# Tuning a minibinder against an archaeal tRNA deaminase

The target is tRNA(adenine(34)) deaminase from Archaea.

Target sequence: MFIIKIPPPKLFKYASLYKSMNEDLDHKYMRLAIEEAKISLQNGDYPVGAVLVINDKITGKKRNCLHSKEDWASHAESMLIRENSKLIKSYIKNDLSDVILYTTLEPCLMCLGTSVLHRISKIVYACPDPHGGATKINPKELTDWYVRKWPEIKGGLYKEEVYDLMIDFMKKQNTKVWDKIRVLYEDMNSKW

Starting binder sequence: MKFTEEDKEIIVGFYDSYLAIAELAEAGEEEKITPEMEARMDEWAKRLLAAPNYQDVAPIVVRFMRLGAKGARAEYEKLLKELREQ

Modelled complex:
Amino acid sequence: MFIIKIPPPKLFKYASLYKSMNEDLDHKYMRLAIEEAKISLQNGDYPVGAVLVINDKITGKKRNCLHSKEDWASHAESMLIRENSKLIKSYIKNDLSDVILYTTLEPCLMCLGTSVLHRISKIVYACPDPHGGATKINPKELTDWYVRKWPEIKGGLYKEEVYDLMIDFMKKQNTKVWDKIRVLYEDMNSKW
Amino acid sequence: MKFTEEDKEIIVGFYDSYLAIAELAEAGEEEKITPEMEARMDEWAKRLLAAPNYQDVAPIVVRFMRLGAKGARAEYEKLLKELREQ
């Protein structure tokens, strides 16, 4: 359940090793999510990919199929979590569960809520989403239950690469709606 | 997951060394942690970072370090059983 945030002094020198290994794993799993996003882009779909990791094991990979399916709620993140719901619940019983979602784009409100309900412990995303991202929600404005269940959230890993995928997709749509969304992304990028 | 004999050696060596230090540190007995114990842990950490199968071994090590000494000991005994059965 808990990670010791400040280790005892004799273990402190290994905190750097721990951090370095976690960063290596975050890179590994995000690369896999990005590959899924690239497949979606090739298929004409919104380029979002996701990987679910439970206790050091990849349990699934998913990509967005919104334009290839007739289901606007068919987001990579929510589908991946729901498909693994039984497995996630079995690990939650142990108190030692480590359920991490890697996704290429900042999760929307639906996917964040799905993550909270399924007790996802951590979300790592690549590119912030200035149009639909929901991670800036303050759970203290909801209820105590949300505060206790809110995942650790990290963003920015490979953000420029995923930004390029998103821009490529938006330019290919050639519509006023996507052009307006693209301007939000370009404004965000100008401040990097 | 199938590990080579070198992978198993690194996993076991790192874990034994880590657990010895972590149990003392978490019990508030850090003065019992000797330079020899630290040197042993450092050597296994070096071998882990240089391992050909680092990407497959590192997740196990990260998980054990996160569990704390008590949780790590329980998982270690389970891991040893699995490694023997490969």

All structures and binding effects described here are predicted by computer, and none has been measured.

## Helices 2 and 3 of the binder

Binder A45 only grazes target L17, while binder R66 rests against target Y18 and forms a salt bridge with D98. Would the A45I/R66K variant bind less well than the starting design? No, it is predicted to bind better, and becomes the template for further mutations. I45 packs against target Y14 and L17, and K66 pairs with target D56 as well as D98. Fuller hydrophobic packing or the extra charge pairing could explain the gain.

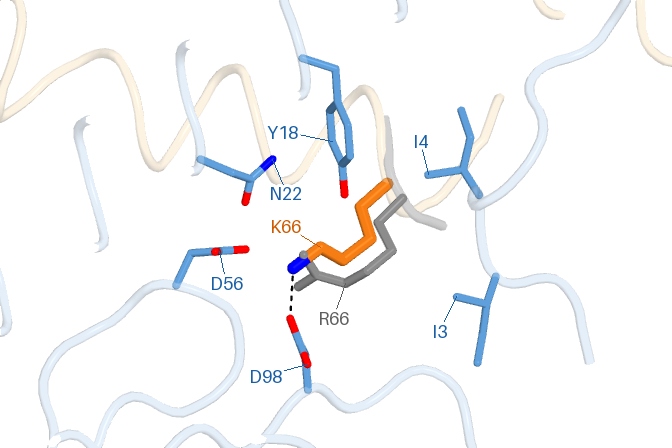
R66K near target Y18, D56 and D98, with the old side chain gray, the new one orange and target residues blue. Dashes in these pictures mark polar contacts in a single prediction; the description keeps to bonds found in a majority of the models.

Binder R63 hydrogen-bonds to target N55. With R63K, would the complex be more or less stable? Far less stable, the prediction says, with no reliable bound arrangement, so the template stays. Lysine keeps the charge, which suggests that arginine's reach and hydrogen-bonding geometry matter here.

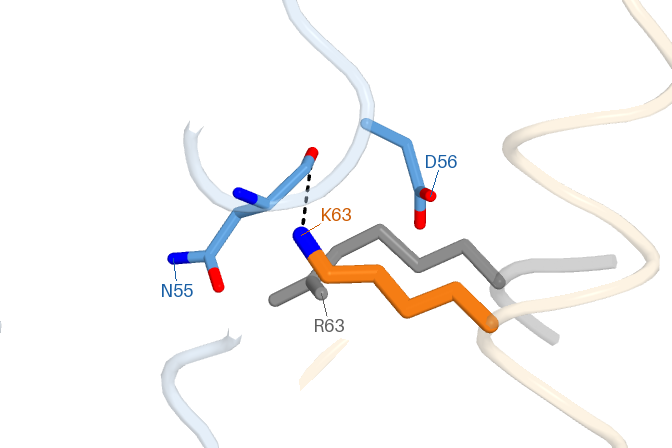
R63K beside target N55 and D56.

Binder L48 lies against target M21, and binder A58 brushes target M21 and L25. Does L48F/A58L weaken binding? No, predicted binding looks unaffected, and the pair is not kept. F48 still meets target M21, while L58 reaches target M21, D24 and L25. Either the extra bulk adds little, or the two effects cancel.

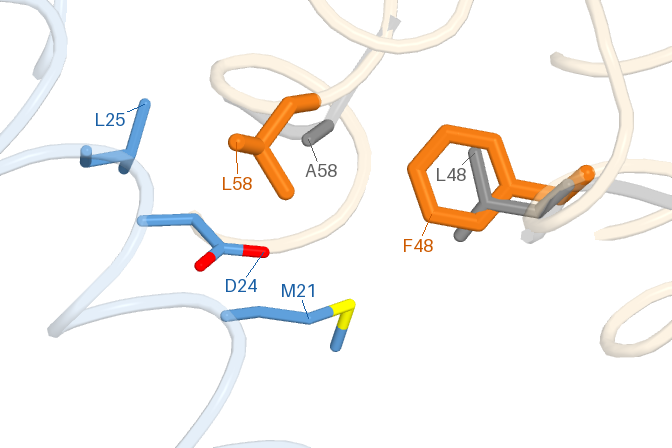
L48F/A58L with target M21, D24 and L25.

Binder P59 sits against target L25, and binder M65 against target Y14 and Y18. Is binding lower or higher after P59R/M65V? Much lower, as modelled, with no dependable placement of the binder. Arginine may crowd a snug site, or valine may fall short of the tyrosines; neither can be blamed alone.

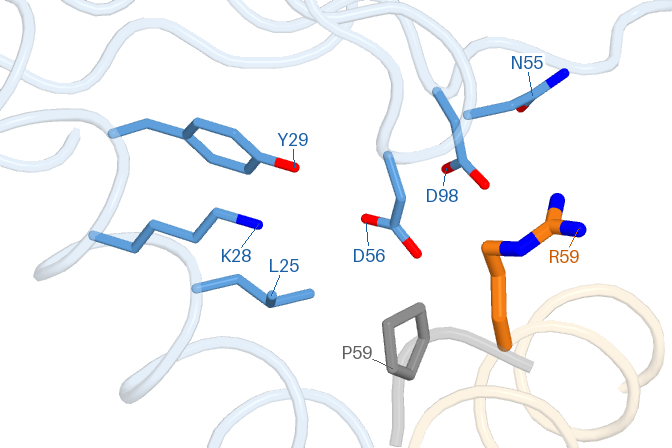
P59R among target L25, K28, Y29 and D56.

Binder Y54 packs against target M21 and hydrogen-bonds to D24. Does Y54H help or harm binding? It harms predicted binding severely, leaving no convincing complex. The smaller, more polar histidine probably cannot both cover the methionine and reach the aspartate.

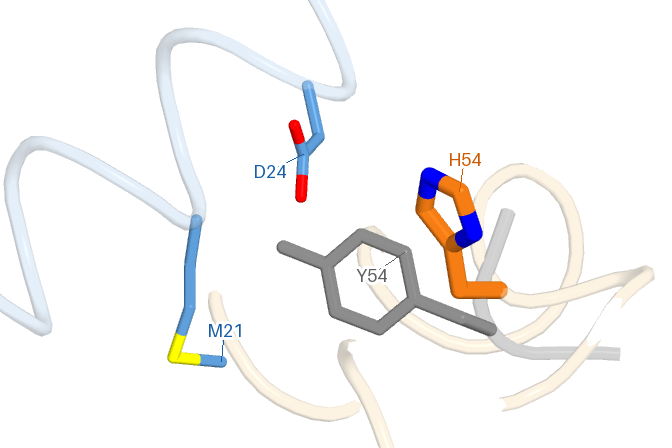
Y54H next to target M21 and D24.

Binder D56 forms a salt bridge with target K28. Would the D56F variant bind less well than the template? Yes, it is expected to bind less well. Phenylalanine merely skims the lysine, apparently giving up a charge pair for very little packing.

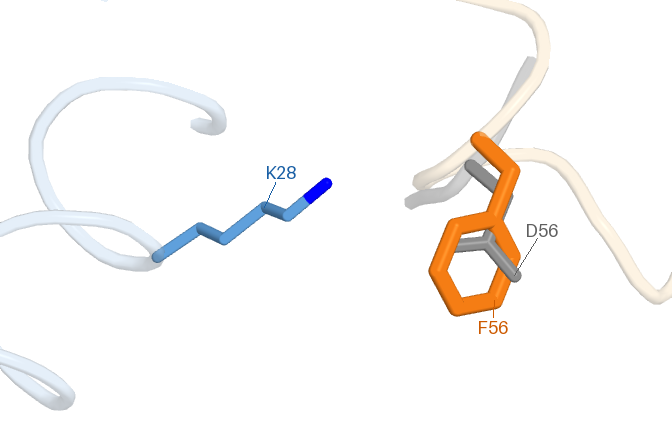
Binder mutation D56F beside target K28.

Binder K66 leans on target Y18 and pairs with target D56 and D98. If K66Y went in, would the complex be more or less stable? Much less stable by computation, with no trustworthy binding mode. A rigid, neutral ring is probably a poor substitute for a flexible cation beside these aspartates.

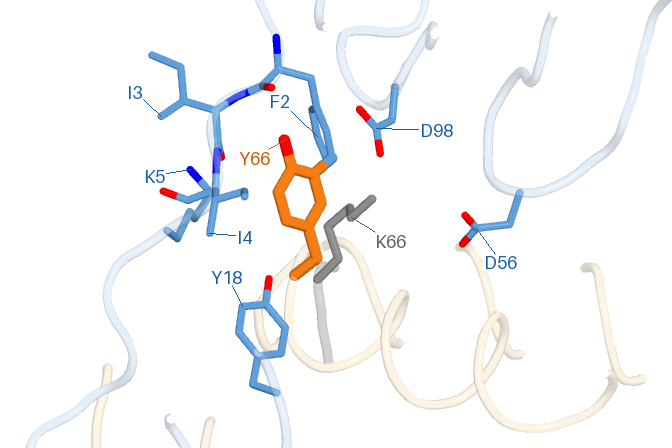
K66Y among target F2, Y18, D56 and D98.

Binder E38 forms salt bridges with target K10 and K13, while binder R63 hydrogen-bonds to target N55. Does E38D/R63D weaken binding? Yes, predicted binding falls sharply, and the binder's position becomes uncertain. The shorter D38 may miss the lysines, and D63 puts a negative charge near target D56. Given the R63K result, losing the arginine could be enough, though this pair cannot establish that.

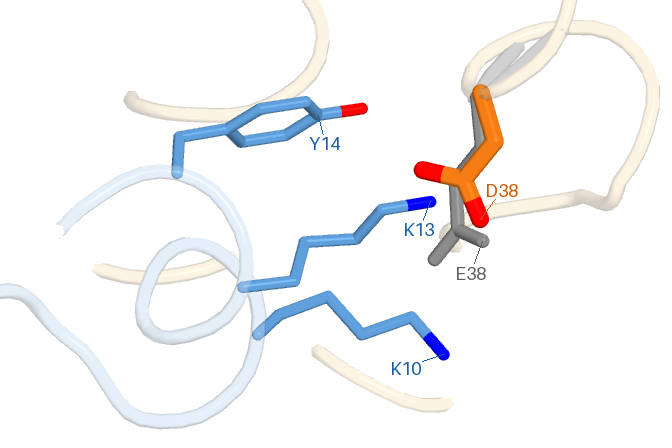
E38D, laid onto the template's pose, with target K10, K13 and Y14.

The template's Y54 spans target M21 and D24. Is binding lower or higher after Y54D? Far lower in the prediction, which finds no settled complex. Aspartate removes the ring and brings a like charge toward target D24. Since histidine also fares badly, losing tyrosine's fit is the likelier shared cause. The template remains A45I/R66K.

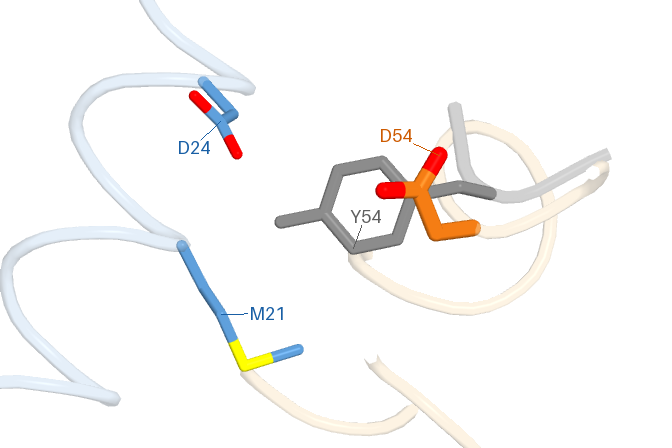
Y54D facing target M21 and D24.

## Around target F2 and Y14

The binder's own Y18, in helix 1, has no lasting contact with the target. Does Y18F help or harm binding? It helps predicted binding, and joins the template. F18 lightly touches target F2. Elsewhere, binder I33 and E38 gain backbone hydrogen bonds to target K10 and Y14, respectively, although some nearby packing is lost. Removing the hydroxyl may let this largely hydrophobic region settle more comfortably.

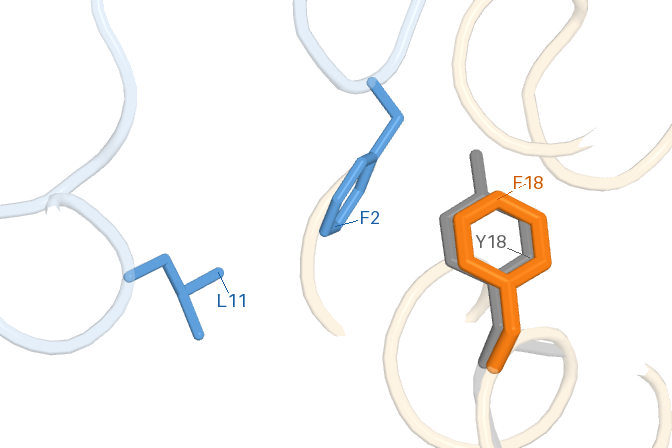
Binder mutation Y18F near target F2 and L11.

Binder M41 packs against target Y14, and binder K78, in helix 4, lies near the similarly charged target K57. Would the M41A/K78Q variant bind less well than the template? No, it is predicted to bind better, and both mutations are carried forward. A41 hardly reaches target Y14, but binder F14 and F18 now pack against that ring; Q78 makes no persistent contact. Room for repacking, relief of repulsion, or both may be responsible.

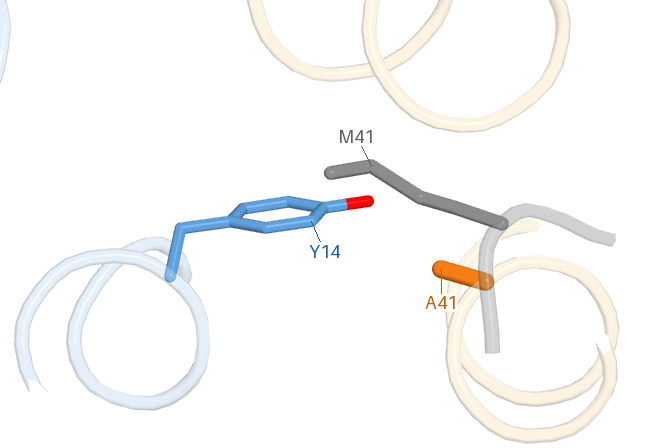
M41A beside target Y14.

## Along helix 3 and its neighbors

Binder Q55 touches target K28 and hydrogen-bonds to it through the backbone, while binder P59 meets target L25 and D56. With Q55P/P59A, would the complex be more or less stable? Less stable, as computed. P55 touches the lysine without the hydrogen bond, and A59 makes only glancing contacts. Binder Y54 also loses its packing with target M21, and binder R63 its bond to target N55. The helix may shift, at a cost that salt bridges gained elsewhere do not repay.

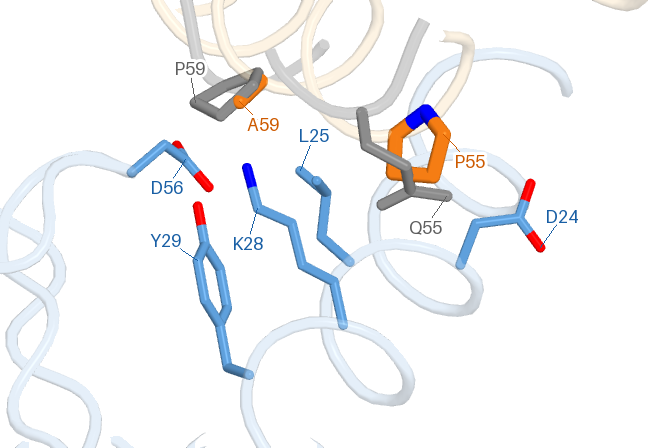
Q55P/P59A with target L25, K28, Y29 and D56.

Binder I21, in helix 1, rests on target Y14. Binder K66 now contacts target M1 and Y18, pairs with D98 and shares a backbone hydrogen bond with F2. Does I21M/K66L weaken binding? Yes, drastically in the prediction, and no credible complex emerges. Leucine cannot form the salt bridge, a plausible cause, although I21M may contribute.

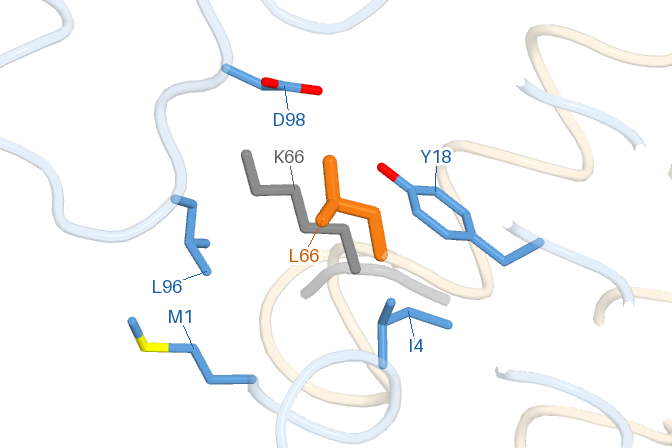
K66L among target M1, Y18, L96 and D98.

Binder K66 can also be changed alone in this template, where it lies between target M1, Y18 and D98, but first consider the other end of its helix. There binder Y54 holds target M21 and D24, while binder D56 now only brushes target K28. Is binding lower or higher after Y54A/D56P? Predicted binding is much lower, with no well-defined docking. Alanine removes the tyrosine's packing and hydrogen bond, and proline may distort the helix; their shares cannot be separated.

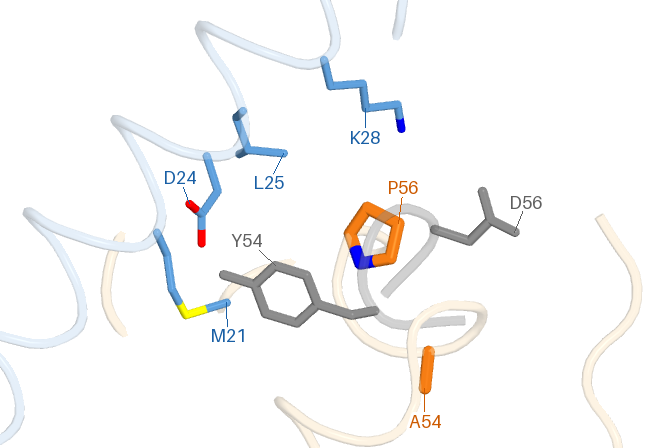
Y54A/D56P, laid onto the template's pose, with target M21, D24, L25 and K28.

With binder K66 engaging the target's N-terminus as well as Y18 and D98, does K66Y help or harm the current template? It harms predicted binding greatly, as it does in the earlier template, and the bound arrangement is again unresolved. Both tyrosine and leucine remove the positive charge, which points to the pairing with target D98 as important.

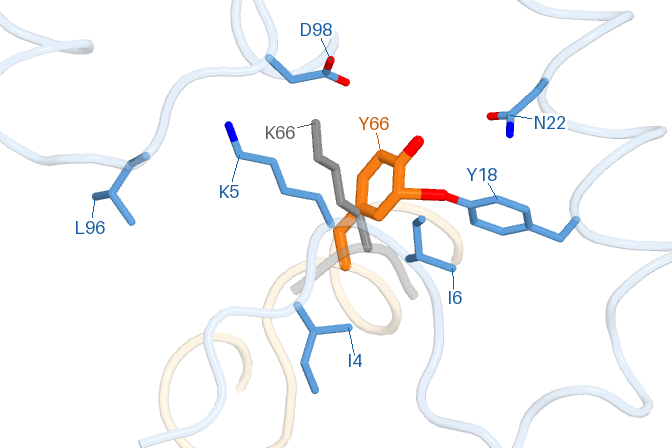
K66Y near target I4, Y18, N22 and D98.

## Helix 4 at the rim

Binder A72 has no sustained contact with the target. Would the A72N variant bind less well than the template? Yes, it is predicted to bind far less well. N72 makes no lasting contact either, so direct interactions do not explain the drop. Binder R63 loses a salt bridge to target D98, and binder Y76 a hydrogen bond to target D56, hinting that the larger, polar residue disturbs the binder's own packing.

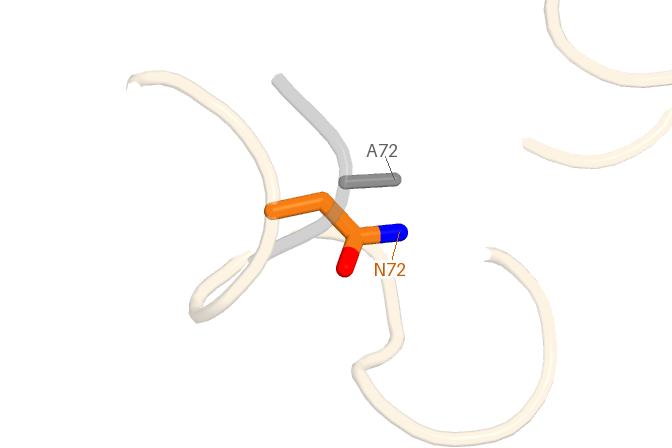
A72N, with no target residue close enough to be drawn.

Binder E75 just grazes target N55. With E75A, would the complex be more or less stable? Less stable, as modelled, so the template stands. A75 no longer holds any target contact. Binder E82 gains a salt bridge to target K57, but binder R63 loses its own to target D98, and some helix 3 packing disappears. The glutamate may help position its neighbors.

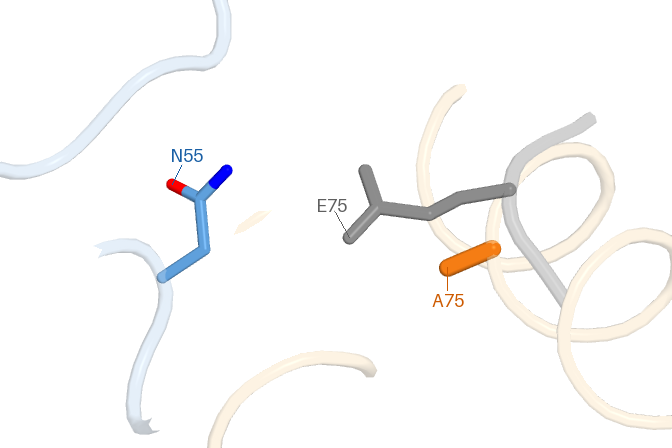
E75A beside target N55.

## What the target asks of a binder

The best design is Y18F/M41A/A45I/R66K/K78Q, predicted to bind far better than the starting binder, with a confidently modelled interface.

Final binder sequence: MKFTEEDKEIIVGFYDSFLAIAELAEAGEEEKITPEMEARADEWIKRLLAAPNYQDVAPIVVRFMKLGAKGARAEYEQLLKELREQ

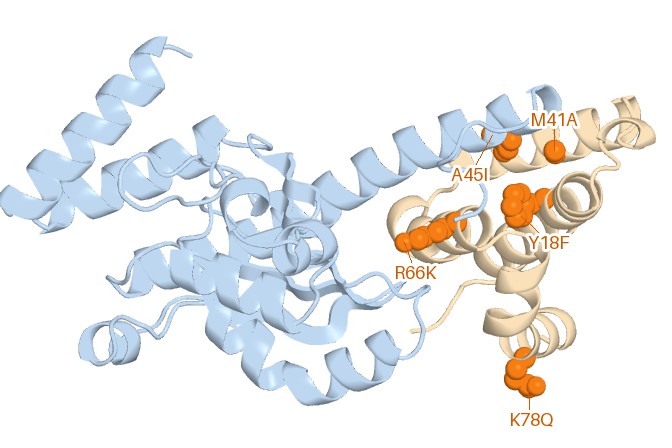
The whole final complex, with the target pale blue, the binder pale orange and side chains that differ from the start as orange spheres.

The predictions favor a hydrophobic center, where binder F14, F18, I21, I45, V62 and M65 cover target Y14, L17, Y18, M21 and L25. Fit seems to count more than size: a small A41 is compatible with improvement, while enlarging binder positions 48 and 58 together brings nothing.

Around that center, they favor specific polar partners. Binder position 54 suits tyrosine, spanning target M21 and D24; position 63 suits arginine, reaching target N55 and D98; and position 66 suits a flexible positive side chain beside target D98. Acidic binder residues 38 and 42 complement the target's K10 and K13 patch.

The predictions argue against replacing binder Y54 or R63, even conservatively, and against removing the charge at binder positions 56, 66 or 75. Binder P59 is safest kept, although it is changed only in pairs. Binder A72 is also best left alone, since a residue that sits clear of the target can still strongly affect predicted binding.